Side chains for a minibinder against a high-potential iron-sulfur protein

A loop arginine is the only charged side chain in this site on the high-potential iron-sulfur protein from Betaproteobacteria. The rest of the site consists of loop residues and a small, mostly nonpolar helical patch. We compare variants of a 78-residue minibinder, each against the best so far, called the working design. All structures and binding changes come from a model's predictions of each interface, not from measurement.

Target: MPVSRRRFMIIAASVASTTVLSTESRADAPLLPVTDPTAQALGYTEDASKVDKSKFARYQAGQTCANCQLYSGKPGAATGPCATYGGKLVYAKGWCNAYVKKA

Starting binder: QERRRARRIMRYIARELSRELRRRGRESKARRAERELYRAAERLGLEKARKAEAIFTAFMRAGIPEQALEVLEILIDH

This is the structural model for those sequences.
Amino acid sequence: MPVSRRRFMIIAASVASTTVLSTESRADAPLLPVTDPTAQALGYTEDASKVDKSKFARYQAGQTCANCQLYSGKPGAATGPCATYGGKLVYAKGWCNAYVKKA
Amino acid sequence: QERRRARRIMRYIARELSRELRRRGRESKARRAERELYRAAERLGLEKARKAEAIFTAFMRAGIPEQALEVLEILIDH
Repeated sequence: MPVSRRRFMIIAASVASTTVLSTESRADAPLLPVTDPTAQALGYTEDASKVDKSKFARYQAGQTCANCQLYSGKPGAATGPCATYGGKLVYAKGWCNAYVKKA
Repeated sequence: QERRRARRIMRYIARELSRELRRRGRESKARRAERELYRAAERLGLEKARKAEAIFTAFMRAGIPEQALEVLEILIDH
């Protein structure tokens, strides 16, 4: 099938998927740096127990990224993506002033 | 192209958030939301507009629109 050659087929599929990898996906989003301006403005902290309640009056004990609506890390994982920061990884035990209890 | 999409996102947030704040009797905050978010719509890039949309959606689902305004103002200034 001559036409099929143009299928090209396979070739394309093979090259694209193999090496590169979407498994780059393994190299997911980077960890949110403490120098990120949005993180600083929202008071992101890697450990919610260190939140300064005098600065962030909405904070209540028990609130962490792990139970935040904007967090999509897996249960039990130490970090996971947060939509507030464009999918960069935040610590599950962290907190920031964009916290919203997961429904 | 991205600028137009970002503007559309931010204007949508501005309208919906201000409408909800008015429904709750928070006219002063509704006017502030309208003013600040429309102004931001003229200058925010798409990446930040998408972050704003995610925050807006989560806070509206949680029924806390006043807190949404507070957080969005921080976001658009940084």

Problem. Binder loop residues I64 and H78 graze target R58 and rest on target A41, respectively. Do I64E and H78L together strengthen the binder's predicted hold?

Solution. Yes, predicted binding strengthens, and both replacements enter the working design. E64 forms a salt bridge with target R58, binder Q67 settles against that arginine, and L78 covers target P37, T38 and A41. Charge pairing or wider packing could be responsible; this step cannot separate them.

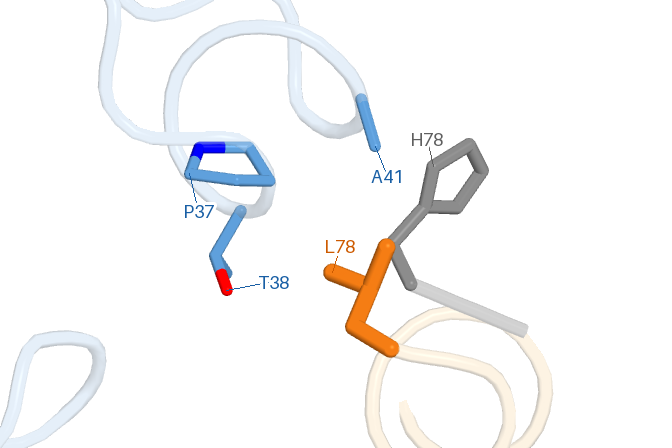
H78L beside target P37, T38 and A41, with the old side chain gray, the new one orange and target residues blue. These views use one predicted model apiece and draw its polar contacts as dashes; some don't hold up in repeat predictions, and the text doesn't count them.

Problem. K51, in the binder's third helix, lies against target Y85 and G86. What does K51R do to modelled affinity?

Solution. It raises modelled affinity greatly and is carried forward. R51 keeps those contacts and adds a hydrogen bond to the backbone of target T84, while binder V71 gains contact with target L42. Arginine's longer reach and multiple hydrogen-bond donors probably suit this loop's exposed backbone.

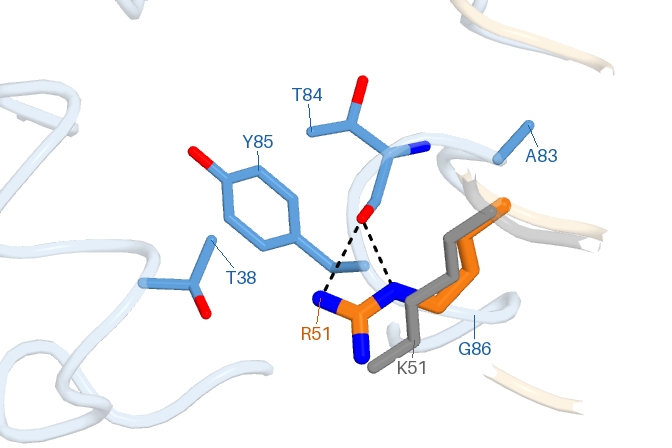
K51R beside the target loop from A83 to G86.

Problem. Binder E64 pairs with target R58, and E70, in the fourth helix, brushes target N97. Say whether E64R with E70R raises predicted binding.

Solution. It doesn't; predicted binding falls steeply. Neither new arginine finds a lasting contact, and the salt bridge disappears. Binder Q67 trades its hydrogen bond to the target N97 backbone for one to target R58, and binder V71 leaves target L42. Repulsion near R58 is plausible, though neither replacement is tested alone.

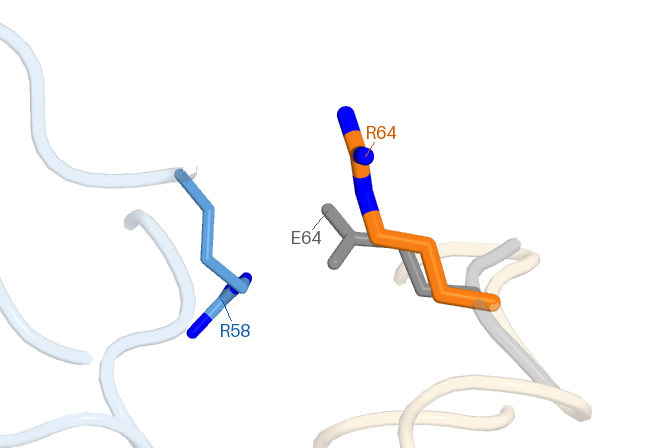
E64R with target R58.

Problem. Binder R51 holds the target's T84 to G86 loop, while Q67, in the fourth helix, leans on target R58 and hydrogen-bonds to the target N97 backbone. Is the variant with R51L and Q67W expected to bind less well than the working design?

Solution. Yes, it is expected to bind far less well. No reliable placement emerges, so new contacts cannot be read. Losing the two backbone hydrogen bonds may be the cause, but the blame cannot be divided.

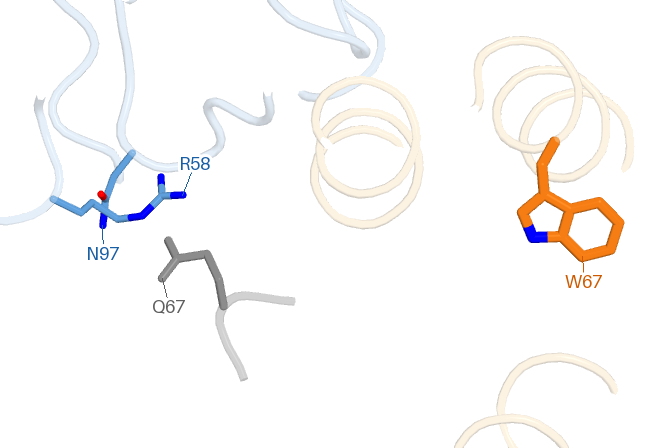
Q67W laid onto the earlier design's pose, with target R58 and N97.

Problem. A54, in the binder's third helix, only skims target L70 and A83. Does A54S leave computed binding unchanged?

Solution. No, computed binding goes down sharply. S54 makes no persistent target contact, and the contacts hardly explain so large a loss. Perhaps a hydroxyl is costly beside two nonpolar residues.

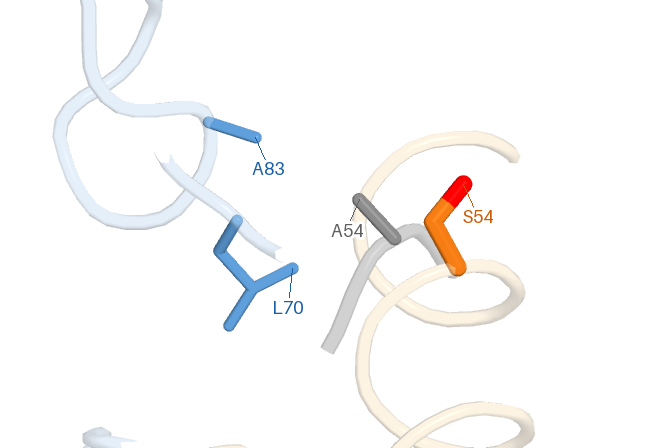
A54S with target L70 and A83.

Problem. Binder R51 donates a hydrogen bond to the target T84 backbone and rests on target Y85 and G86. Does R51E strengthen the modelled hold?

Solution. No, modelled binding gets much weaker. E51 retains only the G86 contact. Glutamate cannot donate a hydrogen bond to a backbone carbonyl, and its charge probably suits those oxygens poorly.

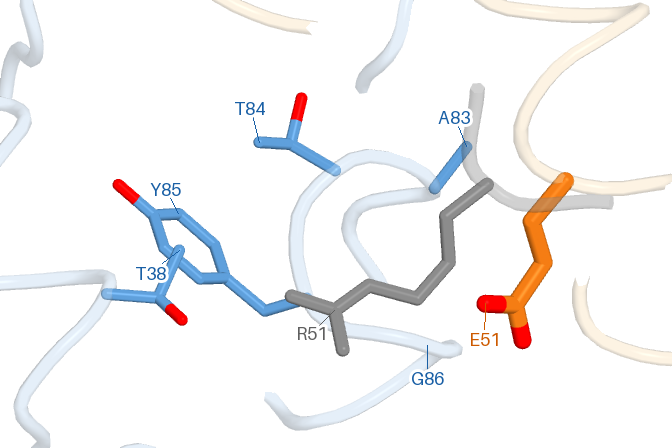
R51E beside target T84, Y85 and G86.

Problem. Consider valine in place of that same binder arginine, which spans target T84 to G86. What does R51V do to predicted affinity?

Solution. It lowers predicted affinity severely, and the binder's placement becomes uncertain. A short, branched hydrocarbon presumably lacks both the reach and the donors this loop favors.

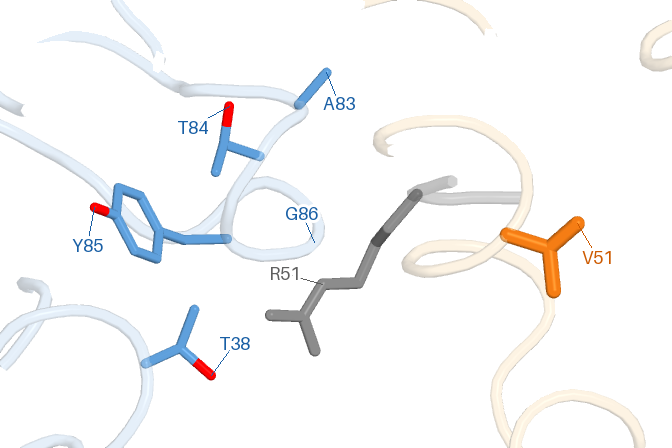
R51V laid onto the earlier design's pose, near target T84, Y85 and G86.

Problem. L75, in the binder's fourth helix, lightly meets target T38. Say whether L75F raises computed binding.

Solution. It doesn't; computed binding drops a long way. F75 presses on T38 and binder L78 gains contact with target A41, but binder V71 loses target L42. The larger ring may disturb the helix's fit even as it adds contact.

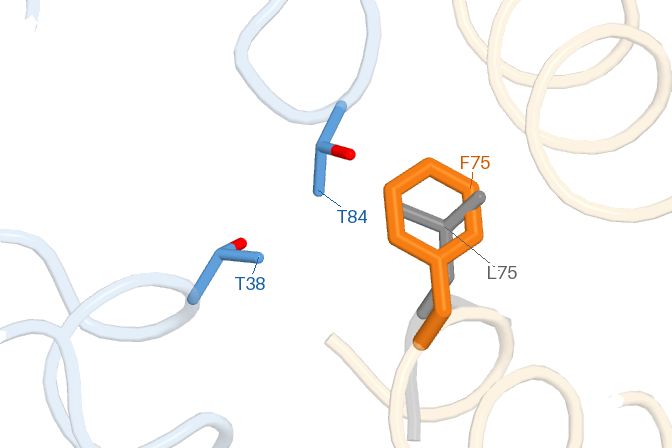
L75F with target T38 and T84.

Problem. In the binder's third helix, A58 nestles against target Q69 and L70, and R51 holds target T84 to G86. Is the variant with R51L and A58R predicted to bind less well than the working design?

Solution. Yes, far less well in the prediction, with no trustworthy arrangement of the complex. Arginine may crowd the space alanine fills, but removing R51 could account for the loss by itself.

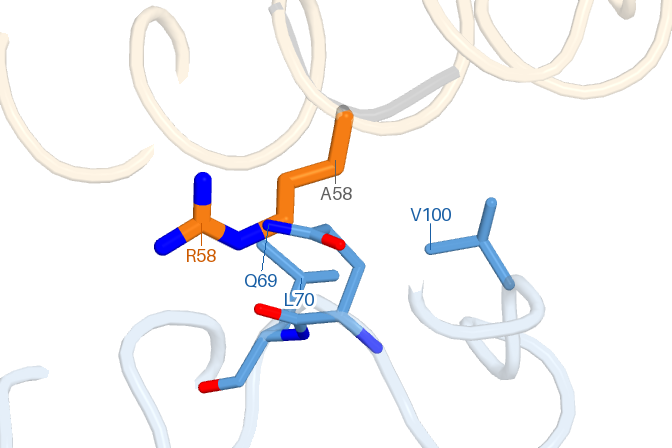
Binder A58R laid onto the earlier design's pose, with target Q69, L70 and V100.

Problem. I74, in the binder's fourth helix, sits against target L42. Does I74G leave modelled binding unchanged?

Solution. No, modelled binding goes down. G74 has no stable contact with the target. Glycine removes the nonpolar packing and may also loosen the helix.

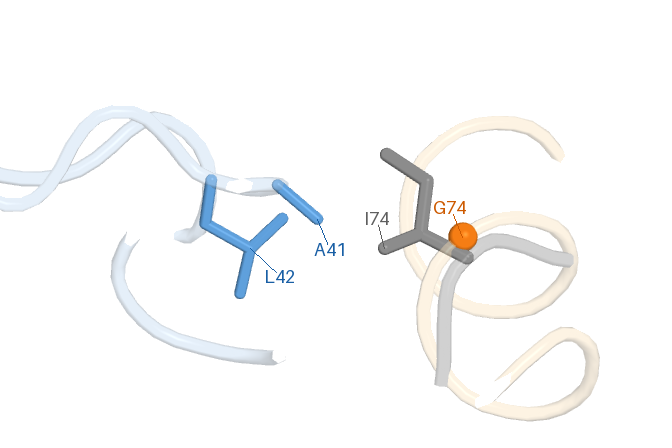
I74G with target A41 and L42.

Problem. R61, in the binder's third helix, just reaches target Q69 and A103. Does R61Y strengthen the predicted hold?

Solution. No, predicted binding gets weaker. Y61 lies against target A103 and against target M9, outside the main site. These contacts do not explain the decline.

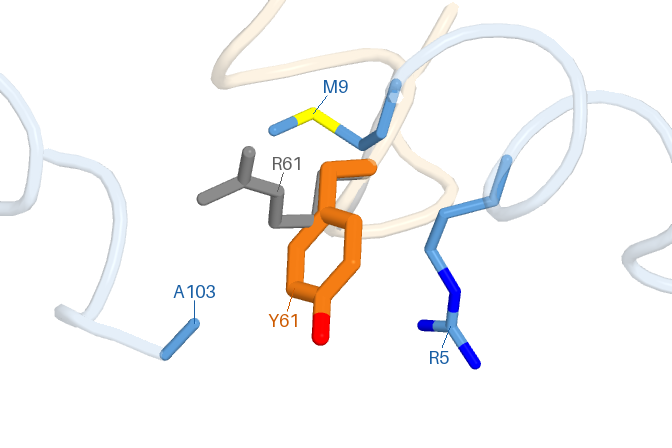
R61Y with target R5, M9 and A103, the old binder laid onto the new pose.

Problem. Binder R51 engages target T84 to G86, whereas binder R61 only grazes target Q69 and A103. What do R51Y and R61L together do to expected affinity?

Solution. They lower expected affinity greatly, and the model cannot place the binder with confidence. Every step that removes R51 fares similarly, making R51Y the likelier cause, although R61L may contribute.

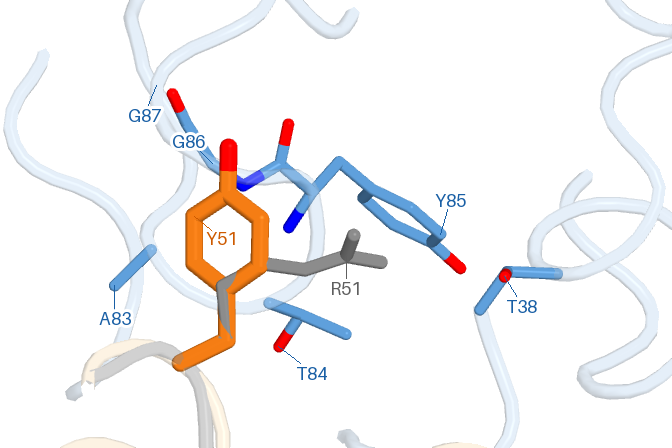
R51Y laid onto the earlier design's pose, beside target A83 to G87.

Problem. F59, in the binder's third helix, lies across target A98, Y99 and V100. Say whether F59W raises predicted binding.

Solution. It doesn't; predicted binding is far lower. W59 keeps those neighbors and also reaches target R58, but binder E64 loses its salt bridge to R58, and binder Q67 its hydrogen bond to the target N97 backbone. The bulkier indole seems to displace nearby polar interactions.

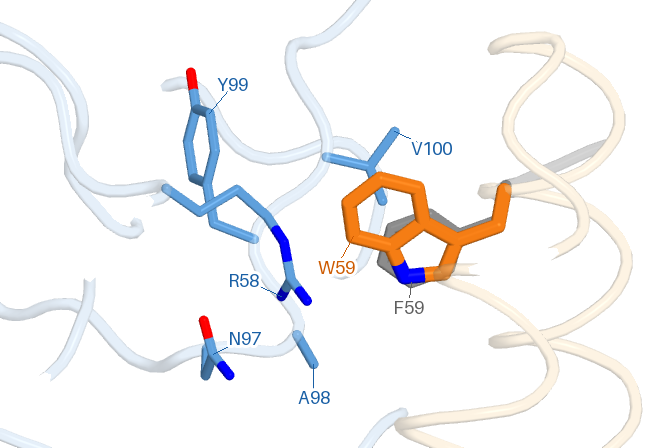
F59W with target R58 and N97 to V100.

Problem. L78, the binder's last residue, rests on target P37 and T38. Is the L78H variant expected to bind less well than the working design?

Solution. No, it is expected to bind better, and it becomes the working design. H78 contacts target P37, T38 and A41, and binder Q67 gains a hydrogen bond to target R58. A flat, polar ring may suit this chain end better than leucine. Since this restores the starting residue, the first step's gain probably comes from I64E.

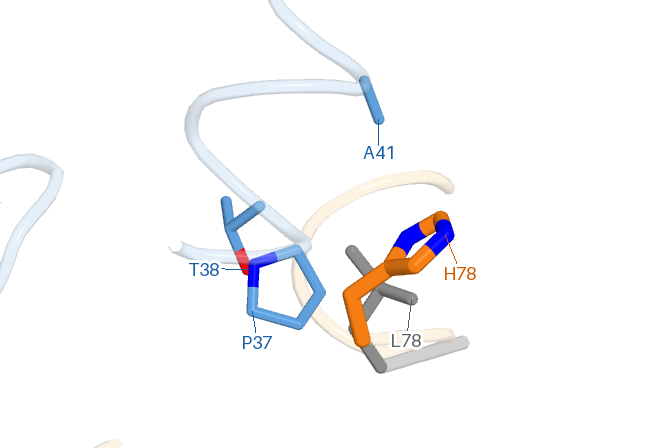
L78H with target P37, T38 and A41.

Problem. E27, in the binder's second helix, has no regular contact with the target. Does E27P leave computed binding unchanged?

Solution. Yes, computed binding is essentially unchanged, and the working design keeps E27. P27 also makes no lasting contact, which probably explains the tolerance. Proline tends to break helices, however, so the fold might still pay a price.

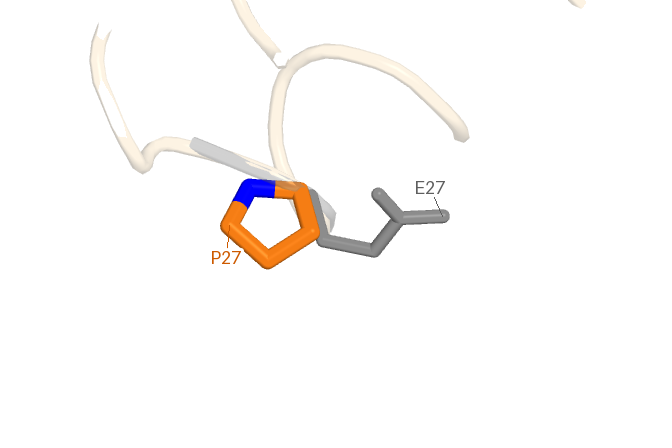
E27P, with no target residue close enough to draw.

Problem. Binder I74 now touches both target A41 and L42. Does I74T strengthen the modelled hold?

Solution. No, modelled binding stays roughly where it was, and I74 remains. T74 keeps both contacts. Binder E70 gains a hydrogen bond to target N97, and binder H78 exchanges packing against target T38 for a hydrogen bond through its own backbone. Unlike glycine, branched threonine apparently preserves enough of isoleucine's shape.

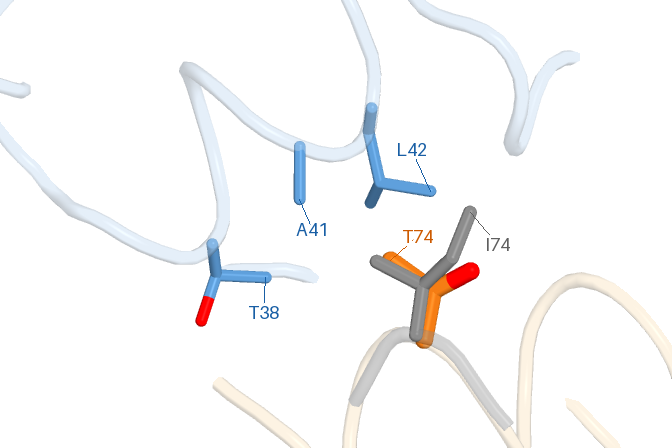
I74T with target T38, A41 and L42.

The best design overall differs from the start by K51R and I64E. It has a confidently modelled interface and is predicted to bind far better.

Final binder: QERRRARRIMRYIARELSRELRRRGRESKARRAERELYRAAERLGLEKARRAEAIFTAFMRAGEPEQALEVLEILIDH

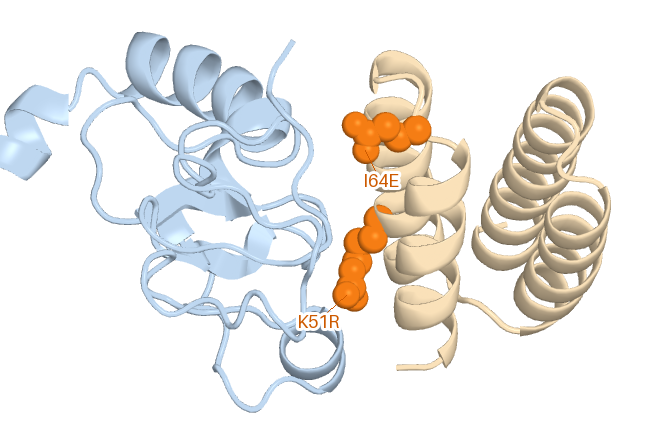
The final complex, with the target pale blue, the binder pale orange and side chains that differ from the start as orange spheres.

What does this target want? The predictions most clearly favor arginine at binder position 51, hydrogen-bonded to the target T84 backbone. Around target R58 they favor acidic and polar partners, namely binder E64, E70 and Q67, the last also bonding to the target N97 backbone. In the final model, E70 rather than E64 supplies the salt bridge.

For packing, the predictions favor alanine at binder position 54, and probably 58, near target L70, and phenylalanine at 59 over target A98 to V100. Binder I55 rests on target T84, while binder V71, a branched residue at 74 and histidine at 78 cover the target's helical patch. They argue against replacing binder R51, adding positive charge near target R58, and placing serine at binder position 54, glycine at 74 or bulkier aromatic groups at 59, 61 or 75.